# Swaps in a minibinder against a Flavobacteriaceae N-acetyltransferase

The binder covered a mixed surface on an N-acetyltransferase from Flavobacteriaceae. On one side, a helical stretch of the target offered leucine, methionine and aromatic side chains beside a pair of glutamates. On the other, strands and a loop presented arginine, lysine, backbone groups and more hydrophobic side chains. All structures and outcomes described here were computed, and none was measured in a laboratory.

Target sequence: MNTNRLFFRNRTKELINKMLTYSTEEQMLFFGFSTKEQLISKLKRIKEALPKENVNYQIFDLIEKKNKIVIGSCGFHNWIKNHERSEIGYEIHKQYQNQGYMSEAIEKVINYGFQEMKLNRIEALIDPMNENSIRIITKYGFKQEGILRGHYKNNHEFEDSIMYSLLKSEYDFN

Starting binder, 63 residues: SEADRFLAKARKVARLYIPSDEDLDAFMKDLSKGVREIDAKSELTDKEKADLFQSALNDRLLR

This is the structural model for those sequences.
């Protein structure tokens, strides 16, 4: 799977569990991070996602074709197979943001979720202040369902999340 | 050397994608050749070499 500027590299749960046993330097090479702060933040998110029983995920590393470097990730976590739903997540390293990379990736990943993972419902939980993510998700037809008040604790402050969703019946396949 | 240290880390990362010992050894032999060619370029800074080492790994993993 690829786009005009991106290769997608599969990152399975088994691969992540194995990688978590690696050294800091090996982990930084795996994710394409240049600072330990990037790694610490990423590992915190992964560890928060992994402990849940019967939860699967399908994550892709995004590799920029020109320089062959990892610039972010996109995919699905909190995948509840018997309810055919999953939450889309994505991240672009700061120096590659606002260059259209995430829009380029999201269309392919949404299609993969509906076609290959057989999802009925894709969810997105977005920080209300993240105007770029809101713009991207609404561009692809996600509908706002509500606000999860005090959803995350971050730097000693509680933050809301906006719940967006997209149903398979609403998705226009190309 | 920095190339040797990189190649040791790269083998562990490549193992995640390449379960066969024979295929991994062949992969690492080819990667090592590319990394050593980059390392031999005296005009490159240590940072430029490190970036090119990582690029060489990812390019081969995508093949």
């Amino acid at each position: 799977m690829n786009t005009n500027r991106l290769f997608f590299r599969n990152r399975t749960k088994e691969l992540i569990n194995k990688m978590l046993t690696y050294s800091t330097e090996e982990q930084m090479l795996f994710f394409g991070f240049s600072t330990k702060e990037q790694l610490i933040s990423k590992l915190k998110r992964i560890k928060e996602a992994l402990p849940k029983e019967n939860v699967n995920y399908q994550i892709f590393d995004l590799i920029e074709k020109k320089n062959k470097i990892v610039i972010g990730s996109c995919g699905f976590h909190n995948w509840i197979k018997n309810h055919e739903r999953s939450e889309i997540g994505y991240e672009i390293h700061k120096q590659y943001q606002n260059q259209g990379y995430m829009s380029e990736a999201i269309e392919k990943v949404i299609n993969y979720g509906f076609q290959e993972m057989k999802l009925n419902r894709i969810e997105a939980l977005i920080d209300p202040m993240n105007e770029n993510s809101i713009r991207i998700i609404t561009k692809y037809g996600f509908k706002q369902e509500g606000i999860l008040r005090g959803h995350y604790k971050n730097n000693h402050e509680f933050e809301d999340s906006i719940m967006y969703s997209l149903l398979k019946s609403e998705y226009d396949f190309n | 050397s920095e190339a040797d240290r990189f190649l040791a880390k790269a083998r562990k990362v490549a193992r995640l994608y390449i379960p066969s010992d024979e295929d991994l050894d062949a992969f690492m032999k080819d990667l090592s050749k590319g990394v050593r060619e980059i390392d031999a370029k005296s005009e490159l800074t240590d940072k430029e070499k490190a970036d090119l080492f990582q690029s060489a790994l990812n390019d081969r993993l995508l093949r």

Binder helix 1 lay mainly against the target's helical stretch, from L15 to F30. Binder helix 3 reached target F7, I63, N67 and K68, and also met target L29. Every swap was made in the binder, and each variant was built from and compared with the incumbent, the best design up to that point.

## K9E and L57Y

Binder K9, in helix 1, rested against target E25 and E26, while L57, in helix 3, touched target L29. With K9E and L57Y together, the variant ranked far lower than the starting design and had no reliable placement. A new negative charge beside the glutamates or a bulky ring against the leucine could have been responsible, but the effects were not separated.

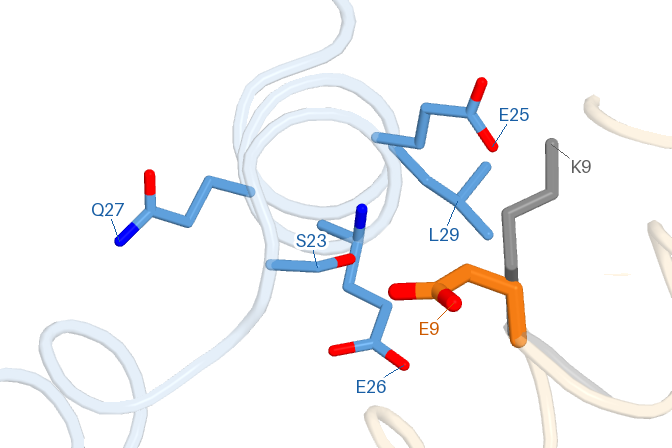
K9E laid onto the earlier pose near target E25, E26 and L29, with the old side chain gray, the new one orange and target residues blue. Throughout, dashed lines are the polar contacts of just the one model drawn; the text goes by what most predictions agree on, which may be fewer bonds.

## K12E

Binder K12 lay against target Y22 and E26, making a backbone hydrogen bond to the former and a salt bridge with the latter. The K12E variant was predicted to bind much more weakly. Its position on the target was uncertain, but reversing the charge probably turned attraction to target E26 into repulsion.

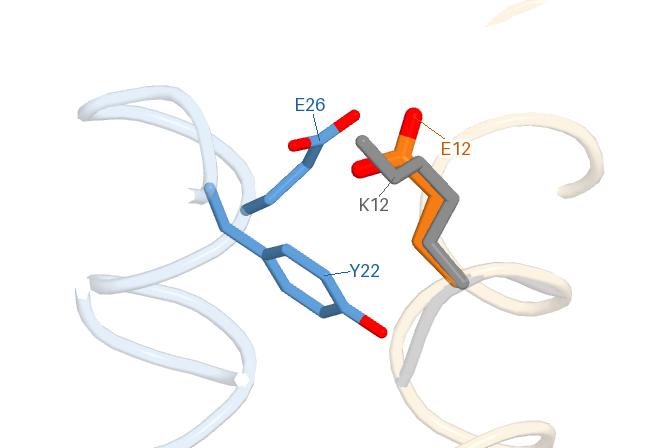
K12E overlaid on the earlier pose, beside target Y22 and E26.

## A10V and L16K

Binder A10 only grazed target L29, whereas L16 sat among target L15, K18, M19, Y22 and F30. The combination of A10V and L16K came out far behind in the prediction, without a dependable pose. Putting a charge into that largely hydrophobic pocket was a plausible cause, although the valine may have contributed.

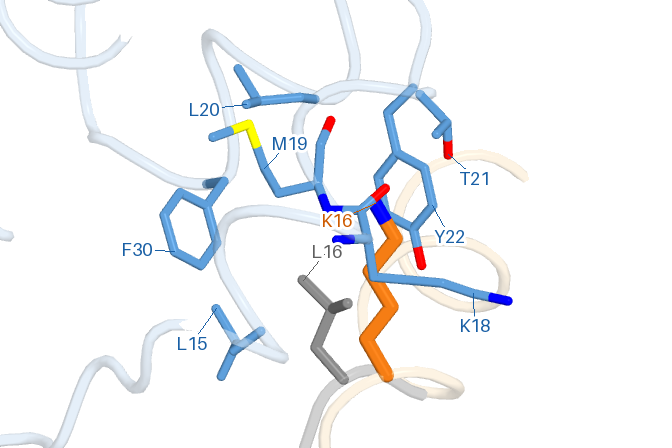
L16K superimposed on the earlier pose, among target L15, K18, M19, Y22 and F30.

## A10V and D59N

Here A10V, at the fringe of target L29, was paired with D59N in helix 3, where the aspartate formed a salt bridge with target K68. The variant scored far below the incumbent and could not be placed confidently. A neutral amide cannot preserve a charge pair, but the loss could also have come from the added bulk at binder position 10.

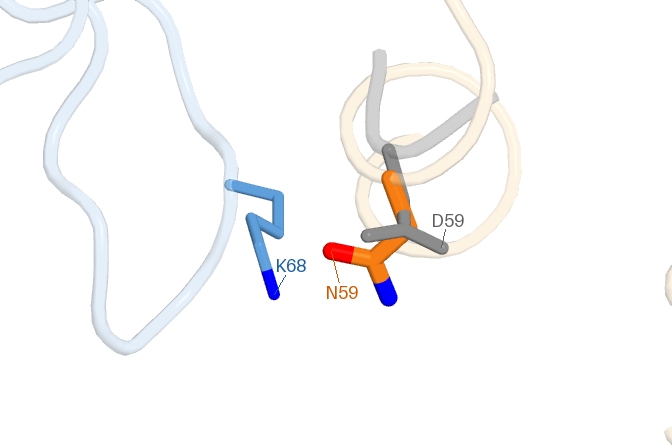
D59N laid onto the earlier pose, next to target K68.

## L16I and L57V

L16I altered the binder leucine nestled among target L15, M19, F30 and their neighbours, and L57V shortened the one touching target L29. The pair was expected to hurt greatly, and no clear pose emerged. Both swaps kept hydrophobic character, so shape may have mattered, as may the lower helix preference of side chains that branch near the backbone.

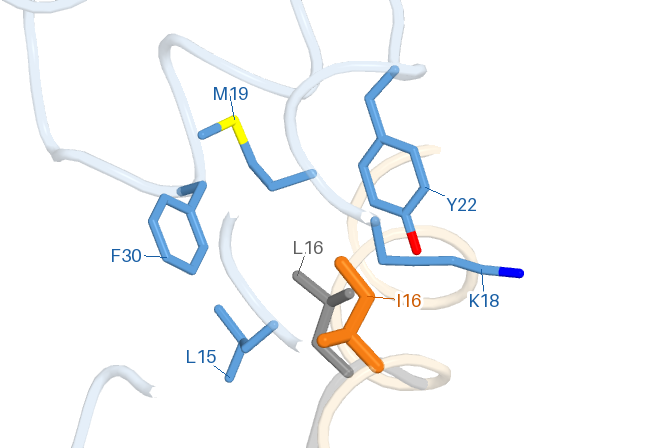
L16I overlaid on the earlier pose, with target L15, K18, M19, Y22 and F30.

## A10S

A10S added a hydroxyl to the binder alanine that brushed target L29. This variant ranked far lower, with no trustworthy pose. So marginal a contact did not explain the result, though alanine may have supported the binder's own helix or packing.

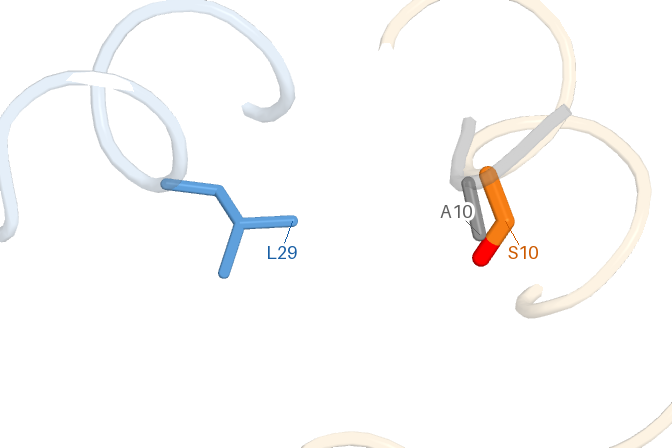
A10S beside target L29.

## K9H

K9H put a ring in place of the flexible binder lysine lying along target E25 and E26. The variant was predicted to bind more weakly, and the starting design remained the incumbent. The new contacts could not be established, but histidine's shape may have fitted this site poorly.

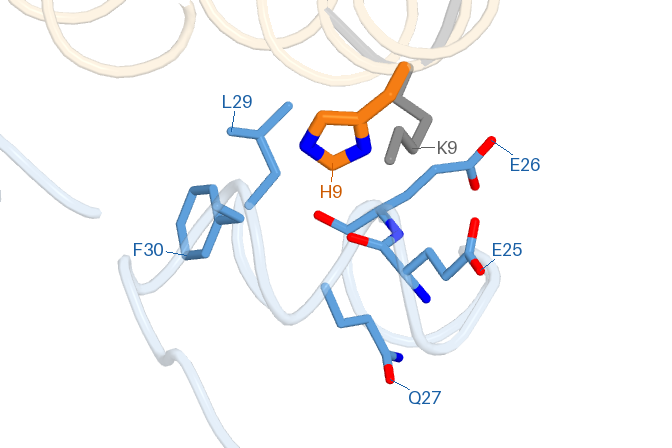
K9H superimposed on the earlier pose, near target E25, E26, L29 and F30.

## R15Q

Binder R15, in helix 1, made only glancing contact with target Y22. R15Q came out ahead in the prediction and became the incumbent. The glutamine just skimmed target K18 and Y22, so contacts offered little explanation. Removing a positive charge near target K18 may have eased repulsion.

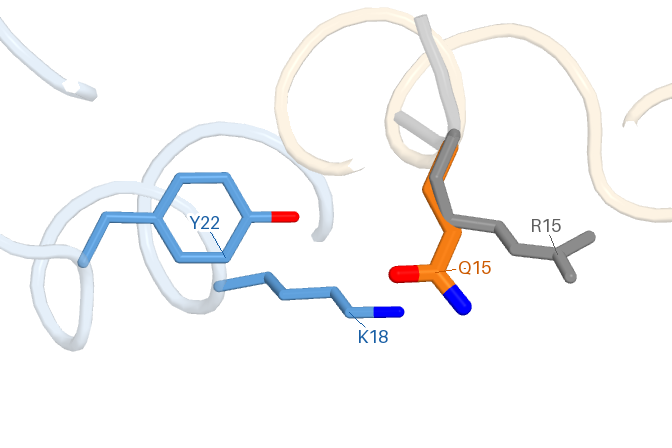
R15Q with target K18 and Y22.

## K9V

K9V replaced the binder lysine against target E25 and E26 with a compact hydrophobic residue. The variant was predicted to bind more tightly, and the swap was carried forward with R15Q.

Valine kept both glutamate contacts and added target L29, while binder R5 gained a salt bridge with target E25. Set beside the histidine result, this suggested that close nonpolar packing mattered more than positive charge at binder position 9.

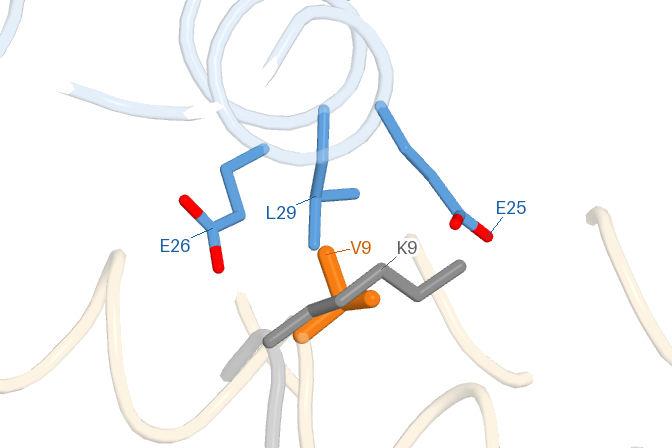
K9V with target E25, E26 and L29.

## N58I

In the incumbent, binder N58 in helix 3 lay against target K68 and hydrogen-bonded to its backbone and to target R9. N58I scored far below that design and yielded no convincing pose. An isoleucine side chain can make neither hydrogen bond, which was the likely cost.

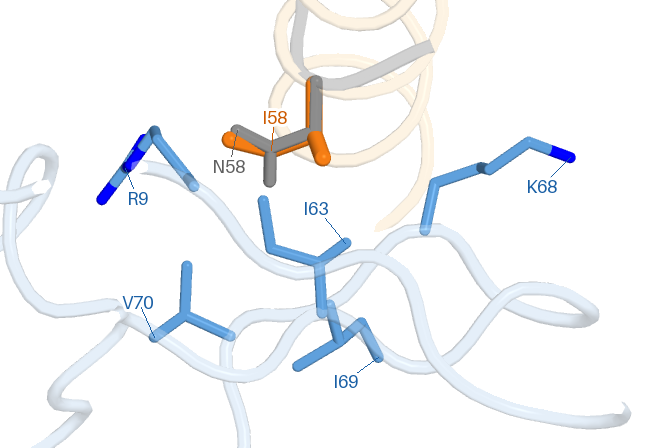
N58I among target R9, I63, K68, I69 and V70.

## D51F and F53Y

Neither D51 nor F53, both in binder helix 3, had a lasting contact with the target. The variant carrying D51F and F53Y ranked far higher, and both swaps entered the incumbent.

Binder F51 now lay against target N67 and I69, while Y53 still had no consistent partner on the target. The phenylalanine plausibly extended the interface over nonpolar surface. Neither swap was tried alone, however, and the tyrosine could have acted through the binder's fold.

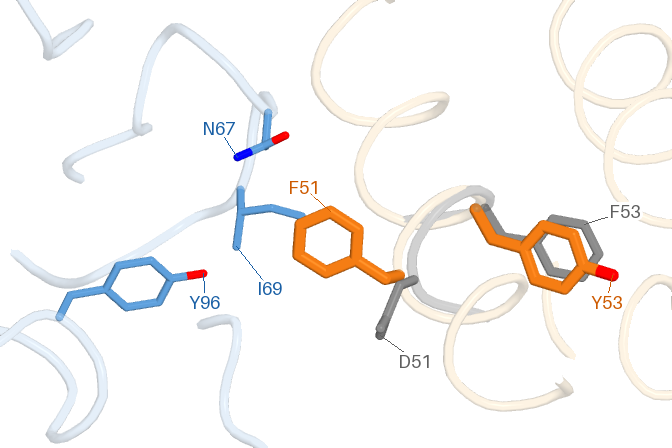
D51F and F53Y with target N67, I69 and Y96.

## Q15E

Q15E placed a negative charge where the binder glutamine lightly touched target K18 and Y22. The variant ranked about level with the incumbent, so glutamine stayed. Glutamate leaned on target K18 and hydrogen-bonded to target Y22, but the cost of partly removing its charge from water may have offset those gains.

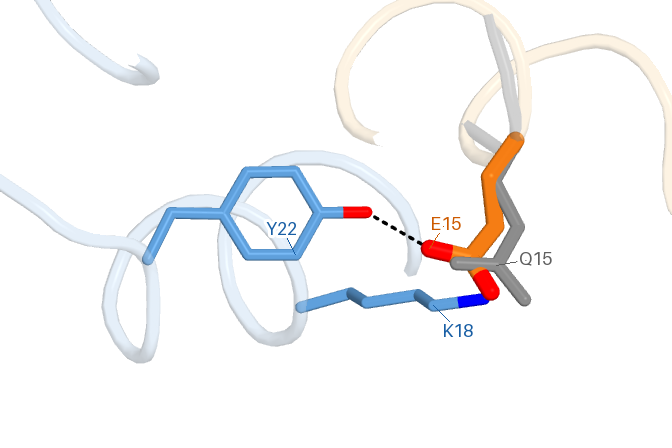
Q15E beside target K18 and Y22.

## V9T and D59Y

Binder V9 touched target E25, E26 and L29, and D59 held the salt bridge with target K68. With V9T and D59Y, the design was predicted to bind much more weakly.

Threonine kept the same neighbours, and tyrosine still lay against target K68 but without the salt bridge. Losing that charge pair would also fit the earlier variant containing D59N, though neither isolated it. A hydroxyl beside target L29 may have carried its own cost.

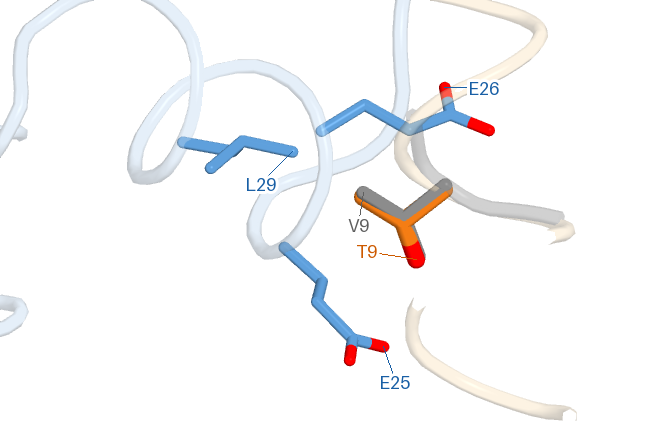
V9T with target E25, E26 and L29.

## Y17F

Binder Y17, in helix 1, contacted target R9 and L15 and hydrogen-bonded to the arginine. Y17F left the prediction essentially unchanged and was not kept.

The ring retained both neighbours and added target F30, and binder Q54 picked up target I69. Hydrogen bonds to target R9 were lost from both binder position 17 and N58. Extra packing may have balanced the missing polar contacts.

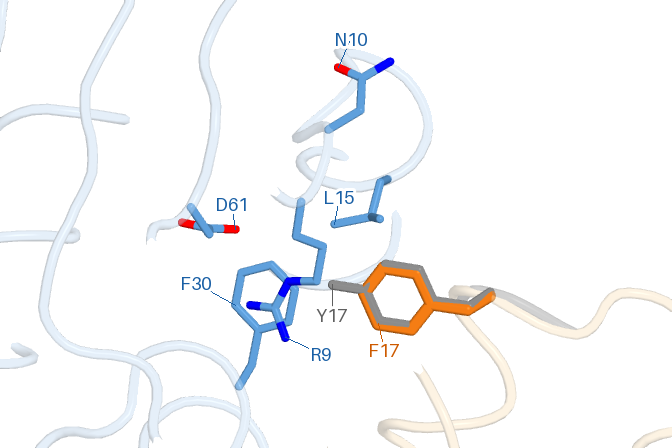
Y17F among target R9, N10, L15, F30 and D61.

## N58A

N58A removed the binder amide that bonded to target R9 and the backbone of target K68. The variant came out far behind in the prediction. Alanine still touched target K68 but made neither hydrogen bond. Together with N58I, this pointed to a need for the amide. Its bond to the target backbone may have mattered most, since Y17F had tolerated losing the other.

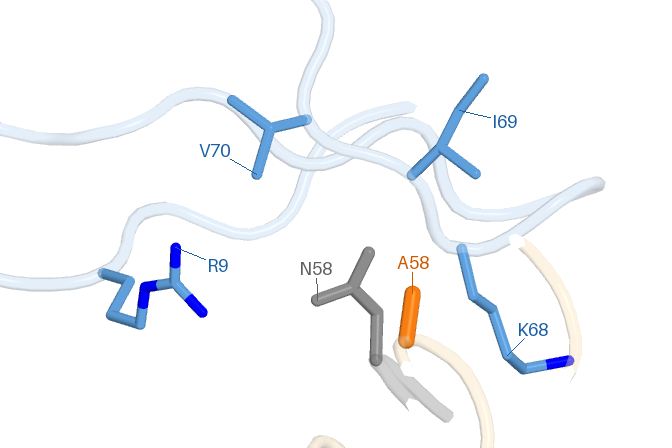
N58A with target R9, K68, I69 and V70.

## Q54N

Binder Q54, in helix 3, rested on target L29, and Q54N shortened it by a methylene group. The variant scored below the incumbent and was dropped. Asparagine touched target I69 instead, suggesting that glutamine's longer reach to the leucine was useful.

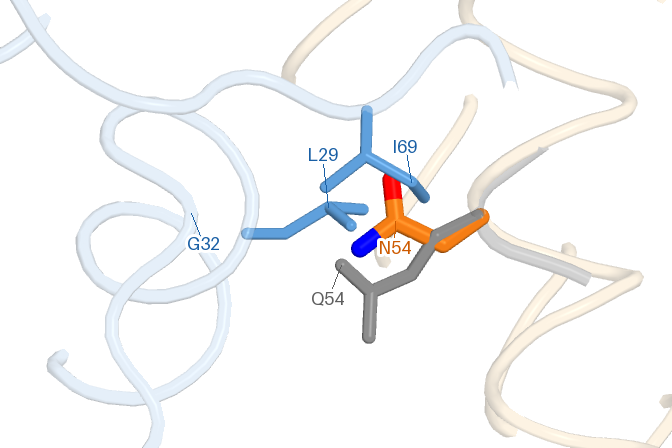
Q54N with target L29, G32 and I69.

## The resulting design

The best design overall carried K9V, R15Q, D51F and F53Y. It ranked far higher than the start, and its interface was predicted with confidence.

Final binder: SEADRFLAVARKVAQLYIPSDEDLDAFMKDLSKGVREIDAKSELTDKEKAFLYQSALNDRLLR

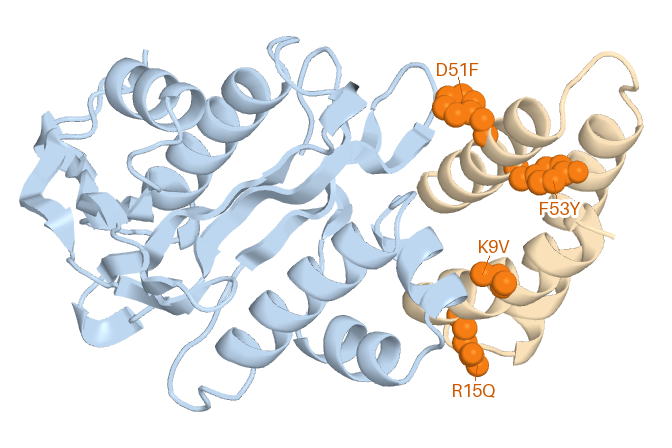
The whole final complex, with the target pale blue, the binder pale orange and the side chains changed by K9V, R15Q, D51F and F53Y as orange spheres.

## What the predictions favored

Against the target's helical stretch, the predictions favored hydrophobic packing bordered by positive charge. Binder L16 occupied the pocket around target L15, M19 and F30, while binder F6, V9, V13, Q54 and L57 gathered around target L29. Binder R5 paired with target E25, and K12 lay against target Y22 and E26, although its starting salt bridge was absent from the final model. Along the binder, the preferred choices were compact valine at 9, alanine at 10, glutamine or glutamate over arginine at 15, and either tyrosine or phenylalanine at 17.

In binder helix 3, the predictions favored asparagine at 58 for its hydrogen bonds and glutamine over asparagine at 54. They also favored F51 and Y53 as a pair, with F51 covering target N67 and I69. The best design kept binder D59 paired with target K68, along with the untested contacts of binder S55 and L62.

The clearest binder swaps to avoid were glutamate at 12, serine at 10, nonpolar residues at 58 and, less severely, histidine at 9. Replacing binder L16, L57 or D59 was also disfavored in the predictions, though only in variants that carried a second swap.